User: How can an antibody cover a greasy helical patch while satisfying the charges around it? My target is the carrier domain of nonribosomal peptide synthetase 5 from Aspergillus fumigatus.

Target: DLETDTQRVLAVIWADMLGRDLNQTPISPSDRFFELGGHSLLQIKVAQAISKRWNIRPLPLKQVIRHHSLQDLSLAIDELV

Starting Fv: VH: EVQLQESGPSLVKPSQTLSLTCSVTGDSELKDFVSWIRKFPGNKLEYMGYINFDGRAVYHPSLKSRISITRDTSKNQHYLQLSSVTTEDTATYYCANLLLEYWGEGTLVTVSA VL: DIVLTQSPATLSVTPGDSVSLSCRASQSVRDALHWYQQKSHESPRLLIKYASDLESGIPSRFSGSGSGTDFTLSINSVETEDFGMYFCQQDFTELLTFGGGTKLEIK

Predicted starting complex, target first:
């Protein structure tokens, strides 16, 4: 189960990018982006969505690349906010 | 924002290797992600491939045996090599950022005996 | 490969006309469909991203619609600077593909 509001918002961002219906295939905190079918093009799109959603500048691409699980990336976002 | 500029020879002989350089400038973390695209006579665009953050390249399957995309992050330069060229490789070659938001000016490469 | 089929191949209009350009995907690309303009001797210019999101600096007479497999680029009241080639492009997969293009020309 998702544990924080940041995780819940990030899960929606990931689901949109991955073409995933969260009601059918939920995302857990330990899931890793590439294991769910993600790839490098989508990482850039995720970083852009994070930047827009939380008004983070500069674009948090390094954070997206370095933090592969939903929960790890969520923590990295919280540190930038 | 990034700015991209292709450079290299405009004429290559069949069976040789086409080599192009893309110089990238700007203040974006996206400068390490470059795509290569070519436009054939007749206005057909073909995505050739890209290089990602960790230096791994992804190639169009039809080109995979002949193509190499690499980079030198210290020079902000990216490189395209296409081996064993034929006249069918005559095209305008572009580099762009990964999401194709910013494109170079393009460079026409003619493959002719 | 995801094939993008654009129609018509050529569209001849008078400035002031309103036009629609079609792009059909061989399988769903959801909203990962983008539109480019390319004028003679220029590089492609992004007009619309994600089917309907107008890129910054693009005139509001351009708009996009659609999702899944059927997409439309609309130009309301064509201006003389709008003539040129228009391409759709998908990045739903890592193997990005382009449509064959529509040439917009003066009648």

Reply: Every structure and outcome here is a computed prediction, unverified by measurement. Numbering is sequential along each chain, and binder residues are marked heavy or light. Initially, heavy Leu98 and Leu99 cover target Leu41 and Ile44, while light Arg30 and Asp91 pair with target Asp16 and Lys45, respectively. Each trial is compared with the parent sequence, the best design so far.

User: Do heavy Glu29→Asp and Tyr50→Gln with light Arg30→Asn and Glu94→Asp damage the interface?

Reply: Yes, binding likely suffers greatly, and no reliable pose emerges. Neutral asparagine cannot keep light Arg30's salt bridge to target Asp16, though any of these mutations could contribute.

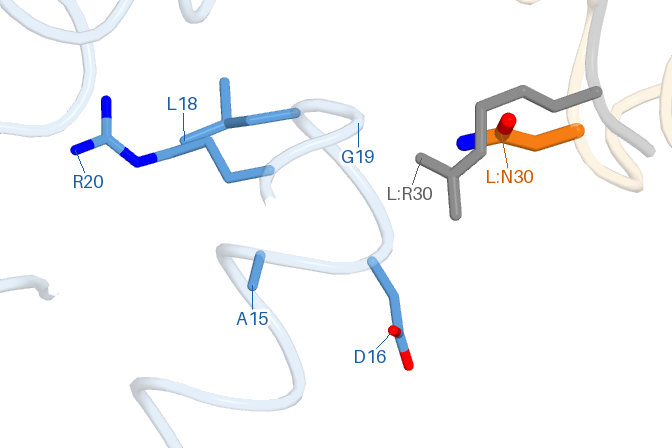
Light Arg30→Asn near target Asp16 and Gly19, with the old side chain gray, the new orange and target residues blue. Each close-up shows one of several predicted models, with close polar atoms joined by dashes; only those that persist from model to model count as bonds in the text.

User: With heavy Phe33→Val, Tyr50→Arg and Asn52→Ser plus light Asp91→Ile, would binding get stronger?

Reply: No, it is predicted to weaken sharply, leaving the new contacts uncertain. Plausibly, isoleucine deprives target Lys45 of its countercharge, while valine falls short of target Ile44 and Leu61, which heavy Phe33 reaches.

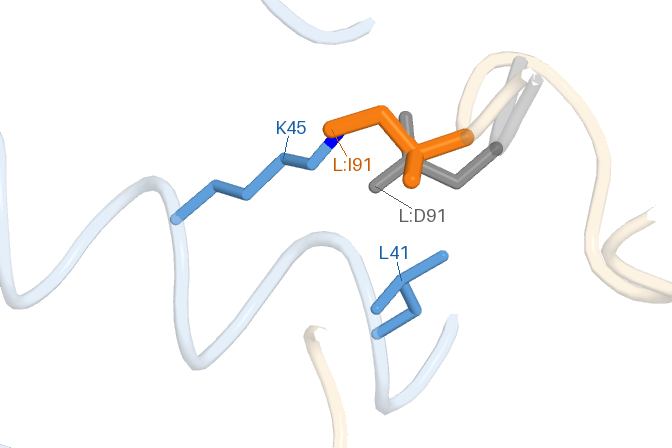
Light Asp91→Ile, overlaid on the parent pose, beside target Leu41 and Lys45.

User: If we introduce heavy Phe53→Trp and light Tyr50→Asp, should we expect improvement?

Reply: No, expect no meaningful change, so the parent sequence stays. Tryptophan rests against target Ile65 as phenylalanine does, suggesting room for a larger ring. Light Asp50 loses tyrosine's contact with target Lys45 and, despite its charge, finds no lasting partner.

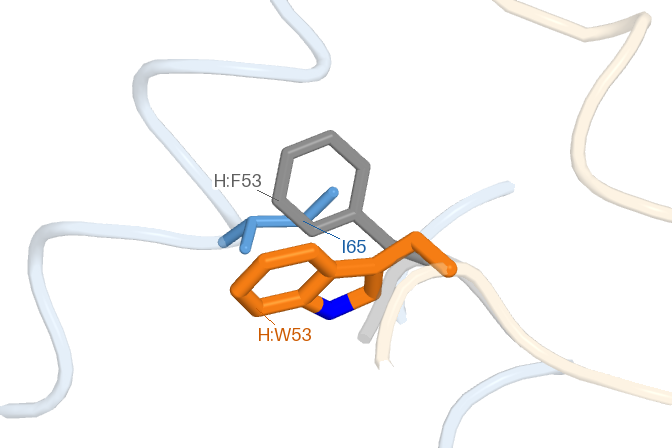
Heavy Phe53→Trp beside target Ile65.

User: Before I order heavy Glu29→Asp, Asn52→Asp, Phe53→Tyr and Glu101→Gly, do they hurt binding?

Reply: Yes, predicted binding suffers badly. Of the original residues, only heavy Phe53 makes substantial contact, with target Ile65. The variant cannot be placed reliably, and the contacts don't explain so large a loss.

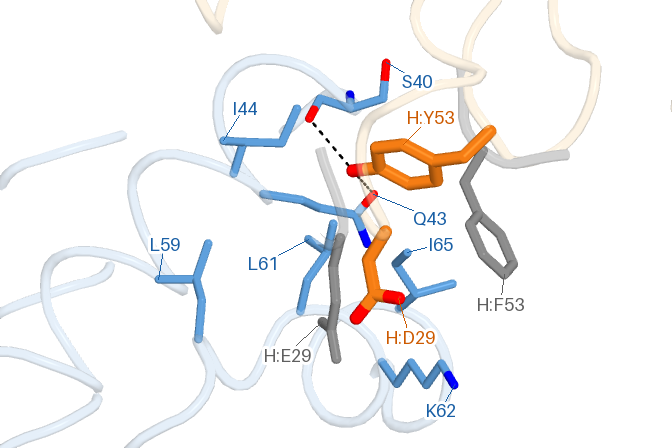
Heavy Phe53→Tyr and Glu29→Asp near target Leu61, Lys62 and Ile65.

User: Is the binder improved by heavy Tyr50→Ser and Glu101→Ser with light Phe92→Leu and Leu96→Asp?

Reply: It appears not; modelled binding is far worse, with no clear pose. All four original residues merely graze the target. Light Leu96 lies near target Leu41, so aspartate there may put a charge in greasy surroundings.

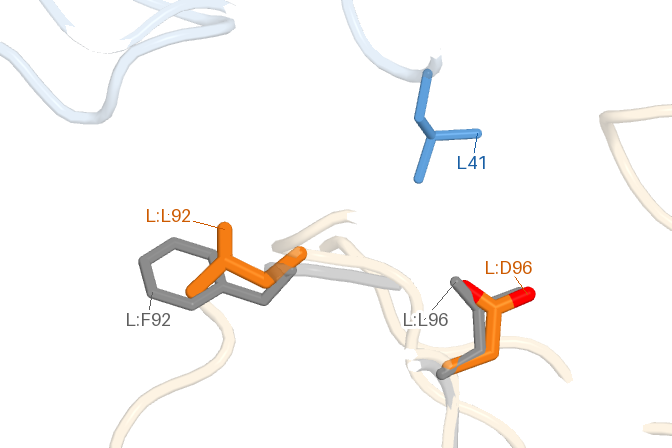
Light Phe92→Leu and Leu96→Asp, overlaid on the parent pose, near target Leu41.

User: Can you tell me whether light Arg30→Lys and Glu94→Asp damage the interface?

Reply: Yes, binding likely suffers severely. Both charges survive, yet the pose becomes uncertain, so shape may matter. Lysine lacks the forked hydrogen-bonding group that arginine offers target Asp16, and aspartate has less reach toward target His39.

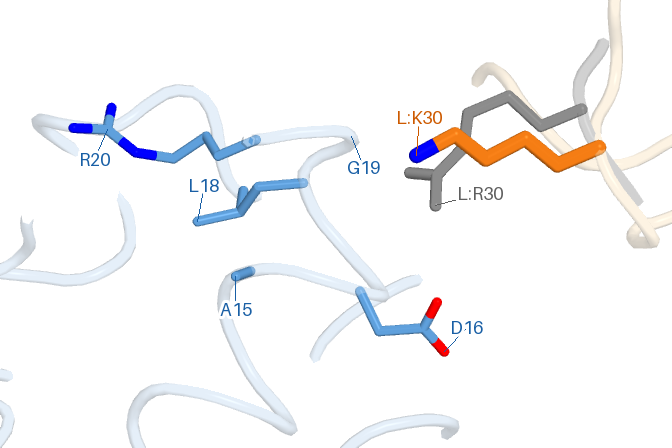
Light Arg30→Lys near target Asp16 and Gly19.

User: If the binder carried heavy Glu29→Ala, Asn52→Gln, Leu98→Trp and Leu99→Tyr, would it bind more strongly?

Reply: No, it is expected to bind far more weakly. Both leucines fit against target Leu41 and Ile44, where bulky rings may crowd the helix, though there is no dependable pose to confirm that.

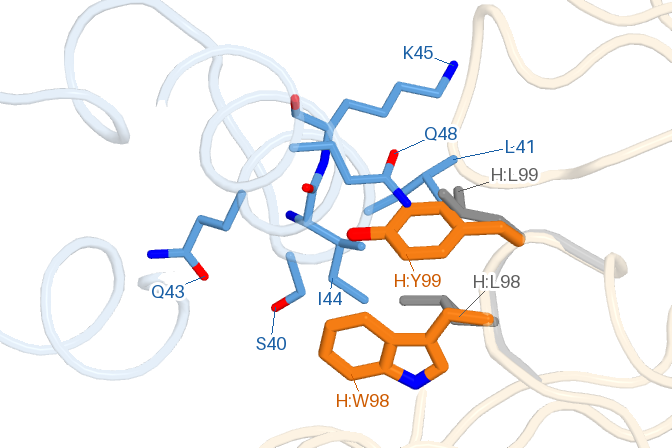
Heavy Leu98→Trp and Leu99→Tyr, overlaid on the parent pose, near target Leu41, Ile44 and Lys45.

User: Should we expect a gain from heavy Leu98→Ile with light Tyr50→His, Asp91→Glu and Phe92→Ser?

Reply: No, expect a decline. The new contacts are unresolved, but light Tyr50 and Asp91 both meet target Lys45, and reshaping them may disturb that fit. Isoleucine's branching could also alter packing against target Leu41 and Ile44.

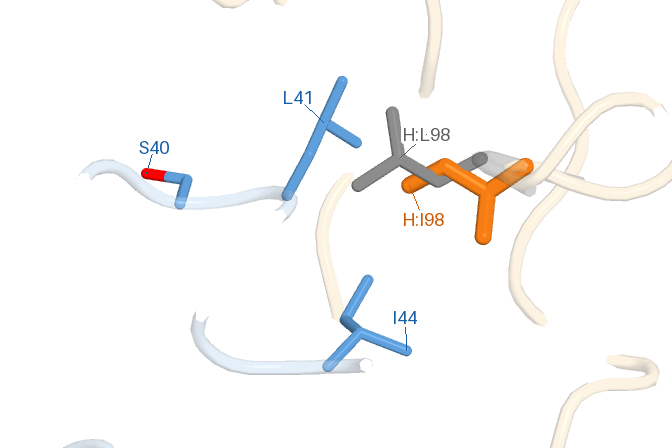
Heavy Leu98→Ile beside target Ser40, Leu41 and Ile44.

User: Before heavy Leu30→Arg and light Tyr50→Phe go on the order sheet, do they hurt?

Reply: Yes, computed binding drops steeply, without a settled pose. Arginine brings charge to a hydrophobic contact with target Ile44, a plausible cost. The ring beside target Lys45 also loses its hydroxyl, and this trial cannot separate the two effects.

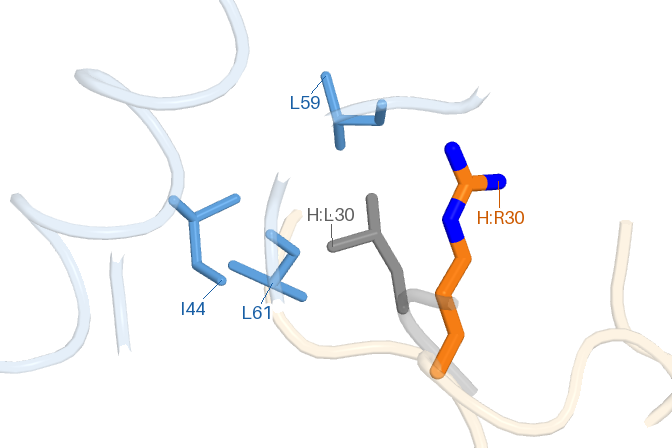
Heavy Leu30→Arg near target Ile44, Leu59 and Leu61.

User: Is the binder improved by heavy Asp32→Leu and light Ala32→Asn?

Reply: It appears so; predicted binding improves, and both mutations enter the parent sequence. Light Ala32 only brushes target Lys45, whereas asparagine's amide accepts a hydrogen bond from it. Light Tyr50 also gains a hydrogen bond to target Gln48, and heavy Phe33 reaches target Ile65. Heavy position 32 has no stable contact before or after, but could act indirectly.

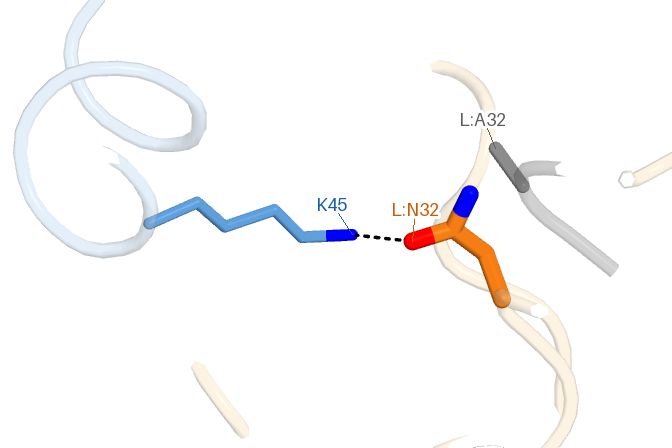
Light Ala32→Asn beside target Lys45.

User: Do heavy Val34→Leu and light Glu94→Arg damage the interface?

Reply: Yes, binding likely suffers, and the placement becomes doubtful. Light Glu94 lies against target His39, which may not suit a longer, positive neighbor. Heavy Val34 has no consistent target contact, so any effect there is probably indirect.

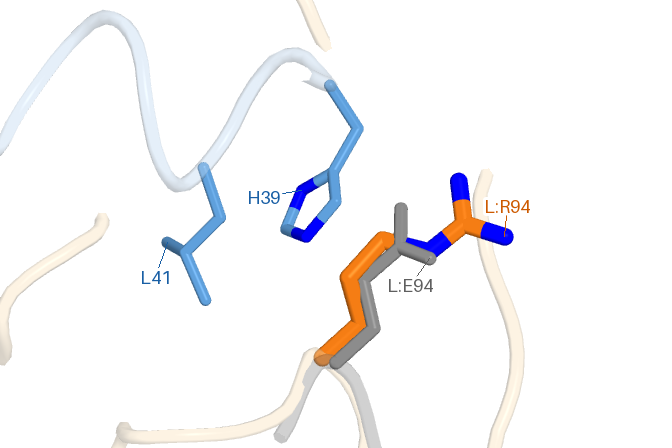
Light Glu94→Arg near target His39 and Leu41.

User: Would heavy Tyr50→Leu and light Arg30→His strengthen binding?

Reply: No, predicted binding weakens greatly, with no trustworthy pose. Histidine, shorter and mostly neutral, probably forfeits the salt bridge to target Asp16. Heavy Tyr50's current contact with target Ser40 may also be lost.

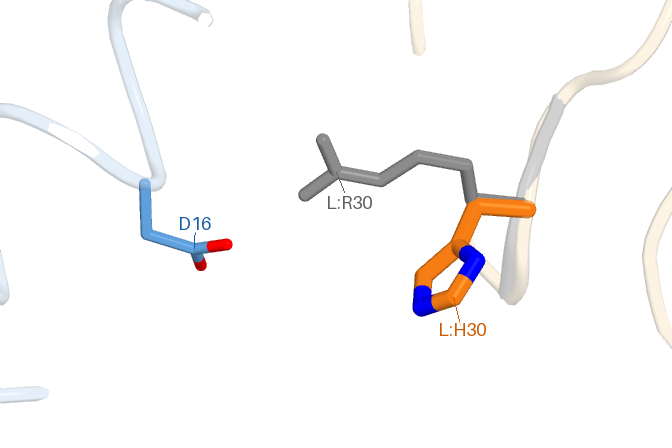
Light Arg30→His, overlaid on the parent pose, beside target Asp16.

User: If we introduce heavy Leu98→Phe and Leu99→Asn, should the binder improve?

Reply: No, expect a large decline. The new arrangement is unclear, but a rigid ring and a polar amide seem poor substitutes for the leucines covering target Leu41 and Ile44.

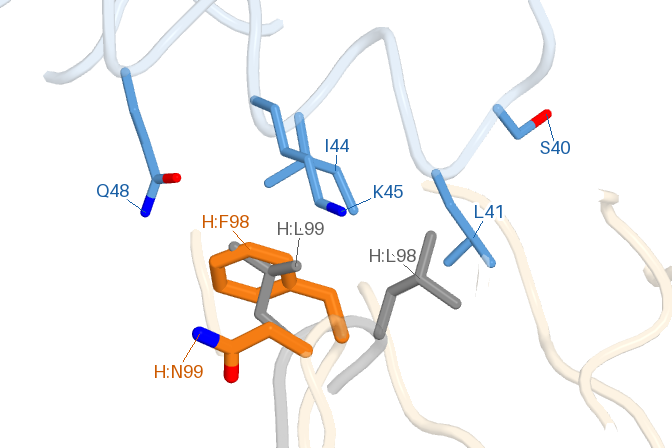
Heavy Leu98→Phe and Leu99→Asn near target Leu41, Ile44 and Lys45.

User: Before I order heavy Leu99→Val and light Asp53→Glu, do they hurt binding?

Reply: No, they are predicted to help, and both join the parent sequence. Glutamate forms a salt bridge with target Lys52, presumably beyond the shorter aspartate's reach. Valine keeps target Ile44 but gives up Leu41 and Lys45. Heavy Asn52 and Phe53 gain hydrogen bonds with target Ser40, while heavy Tyr50 loses its packing there and heavy Phe33 and Phe53 leave target Ile65. Neither mutation can be credited alone.

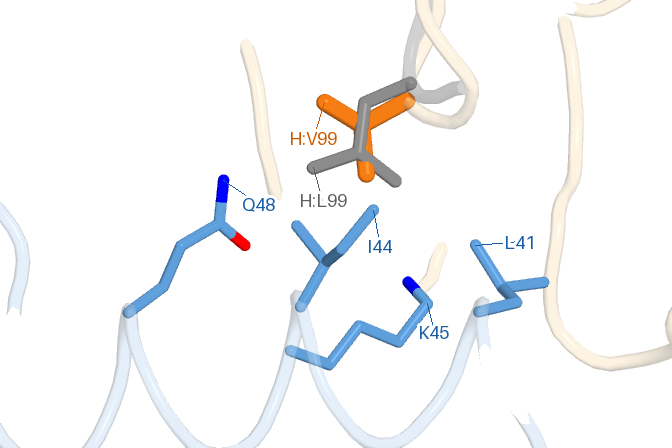
Heavy Leu99→Val near target Leu41, Ile44 and Lys45.

User: Is the binder improved by heavy Glu29→Asp, Phe33→Leu, Tyr50→Ser and Phe53→Tyr?

Reply: It appears so; modelled binding improves, and all four carry forward. Heavy Tyr53 keeps the backbone hydrogen bond to target Ser40 and now leans on target Ser40 and Ile65 instead of Phe34. Heavy Asn52 also settles against target Ser40.

The smaller residues withdraw: heavy Asp29 from target Leu61 and Lys62, heavy Leu33 from target Ser40, and heavy Ser50 from already faint contacts. Light Tyr50 also loses a hydrogen bond to target Lys45, so contacts only partly explain the gain. Three of these mutations appear in earlier losing trials, suggesting that context matters.

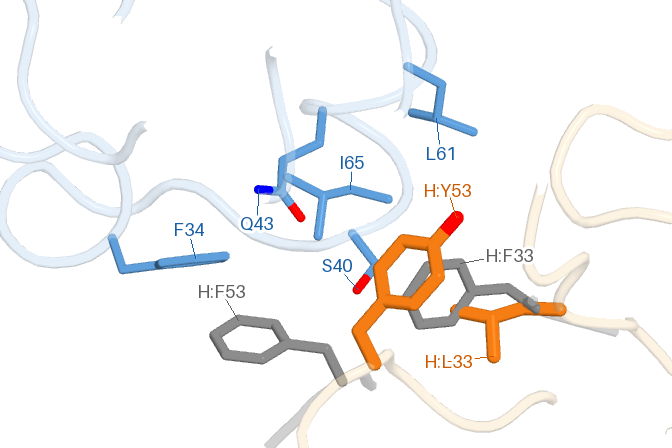
Heavy Phe53→Tyr and Phe33→Leu near target Phe34, Ser40 and Ile65.

User: Which design is best overall, and what does this target want?

Reply: That last variant is best, predicted to bind far better than the start, with moderate confidence in its interface. It carries heavy Glu29→Asp, Asp32→Leu, Phe33→Leu, Tyr50→Ser, Phe53→Tyr and Leu99→Val, plus light Ala32→Asn and Asp53→Glu.

Final Fv: VH: EVQLQESGPSLVKPSQTLSLTCSVTGDSDLKLLVSWIRKFPGNKLEYMGSINYDGRAVYHPSLKSRISITRDTSKNQHYLQLSSVTTEDTATYYCANLVLEYWGEGTLVTVSA VL: DIVLTQSPATLSVTPGDSVSLSCRASQSVRDNLHWYQQKSHESPRLLIKYASELESGIPSRFSGSGSGTDFTLSINSVETEDFGMYFCQQDFTELLTFGGGTKLEIK

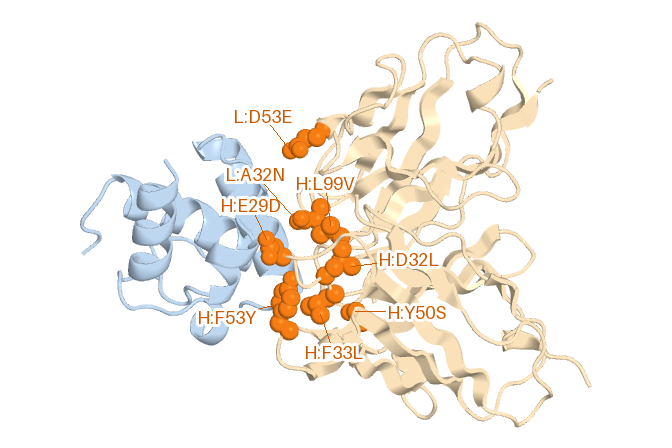
The final complex, with the target pale blue, the binder pale orange and side chains that differ from the start as orange spheres.

The predictions favor an aliphatic center, with heavy Leu98 and Val99 over the target's Leu41 and Ile44 patch. Beside it, they favor heavy Asn52 hydrogen bonding to target Ser40 and an aromatic ring at heavy 53 against target Ile65.

The light chain supplies the polar rim: its Arg30 meets target Asp16, its Asn32 and Asp91 meet target Lys45, its Tyr50 meets target Gln48, its Glu53 meets target Lys52, and its Glu94 meets target His39.

The predictions disfavor aromatics at heavy 98 and 99, charges replacing heavy Leu30 or light Leu96, and even conservative substitutions at light Arg30, Asp91 or Glu94. Because every trial combines mutations, these preferences for individual positions remain inferences.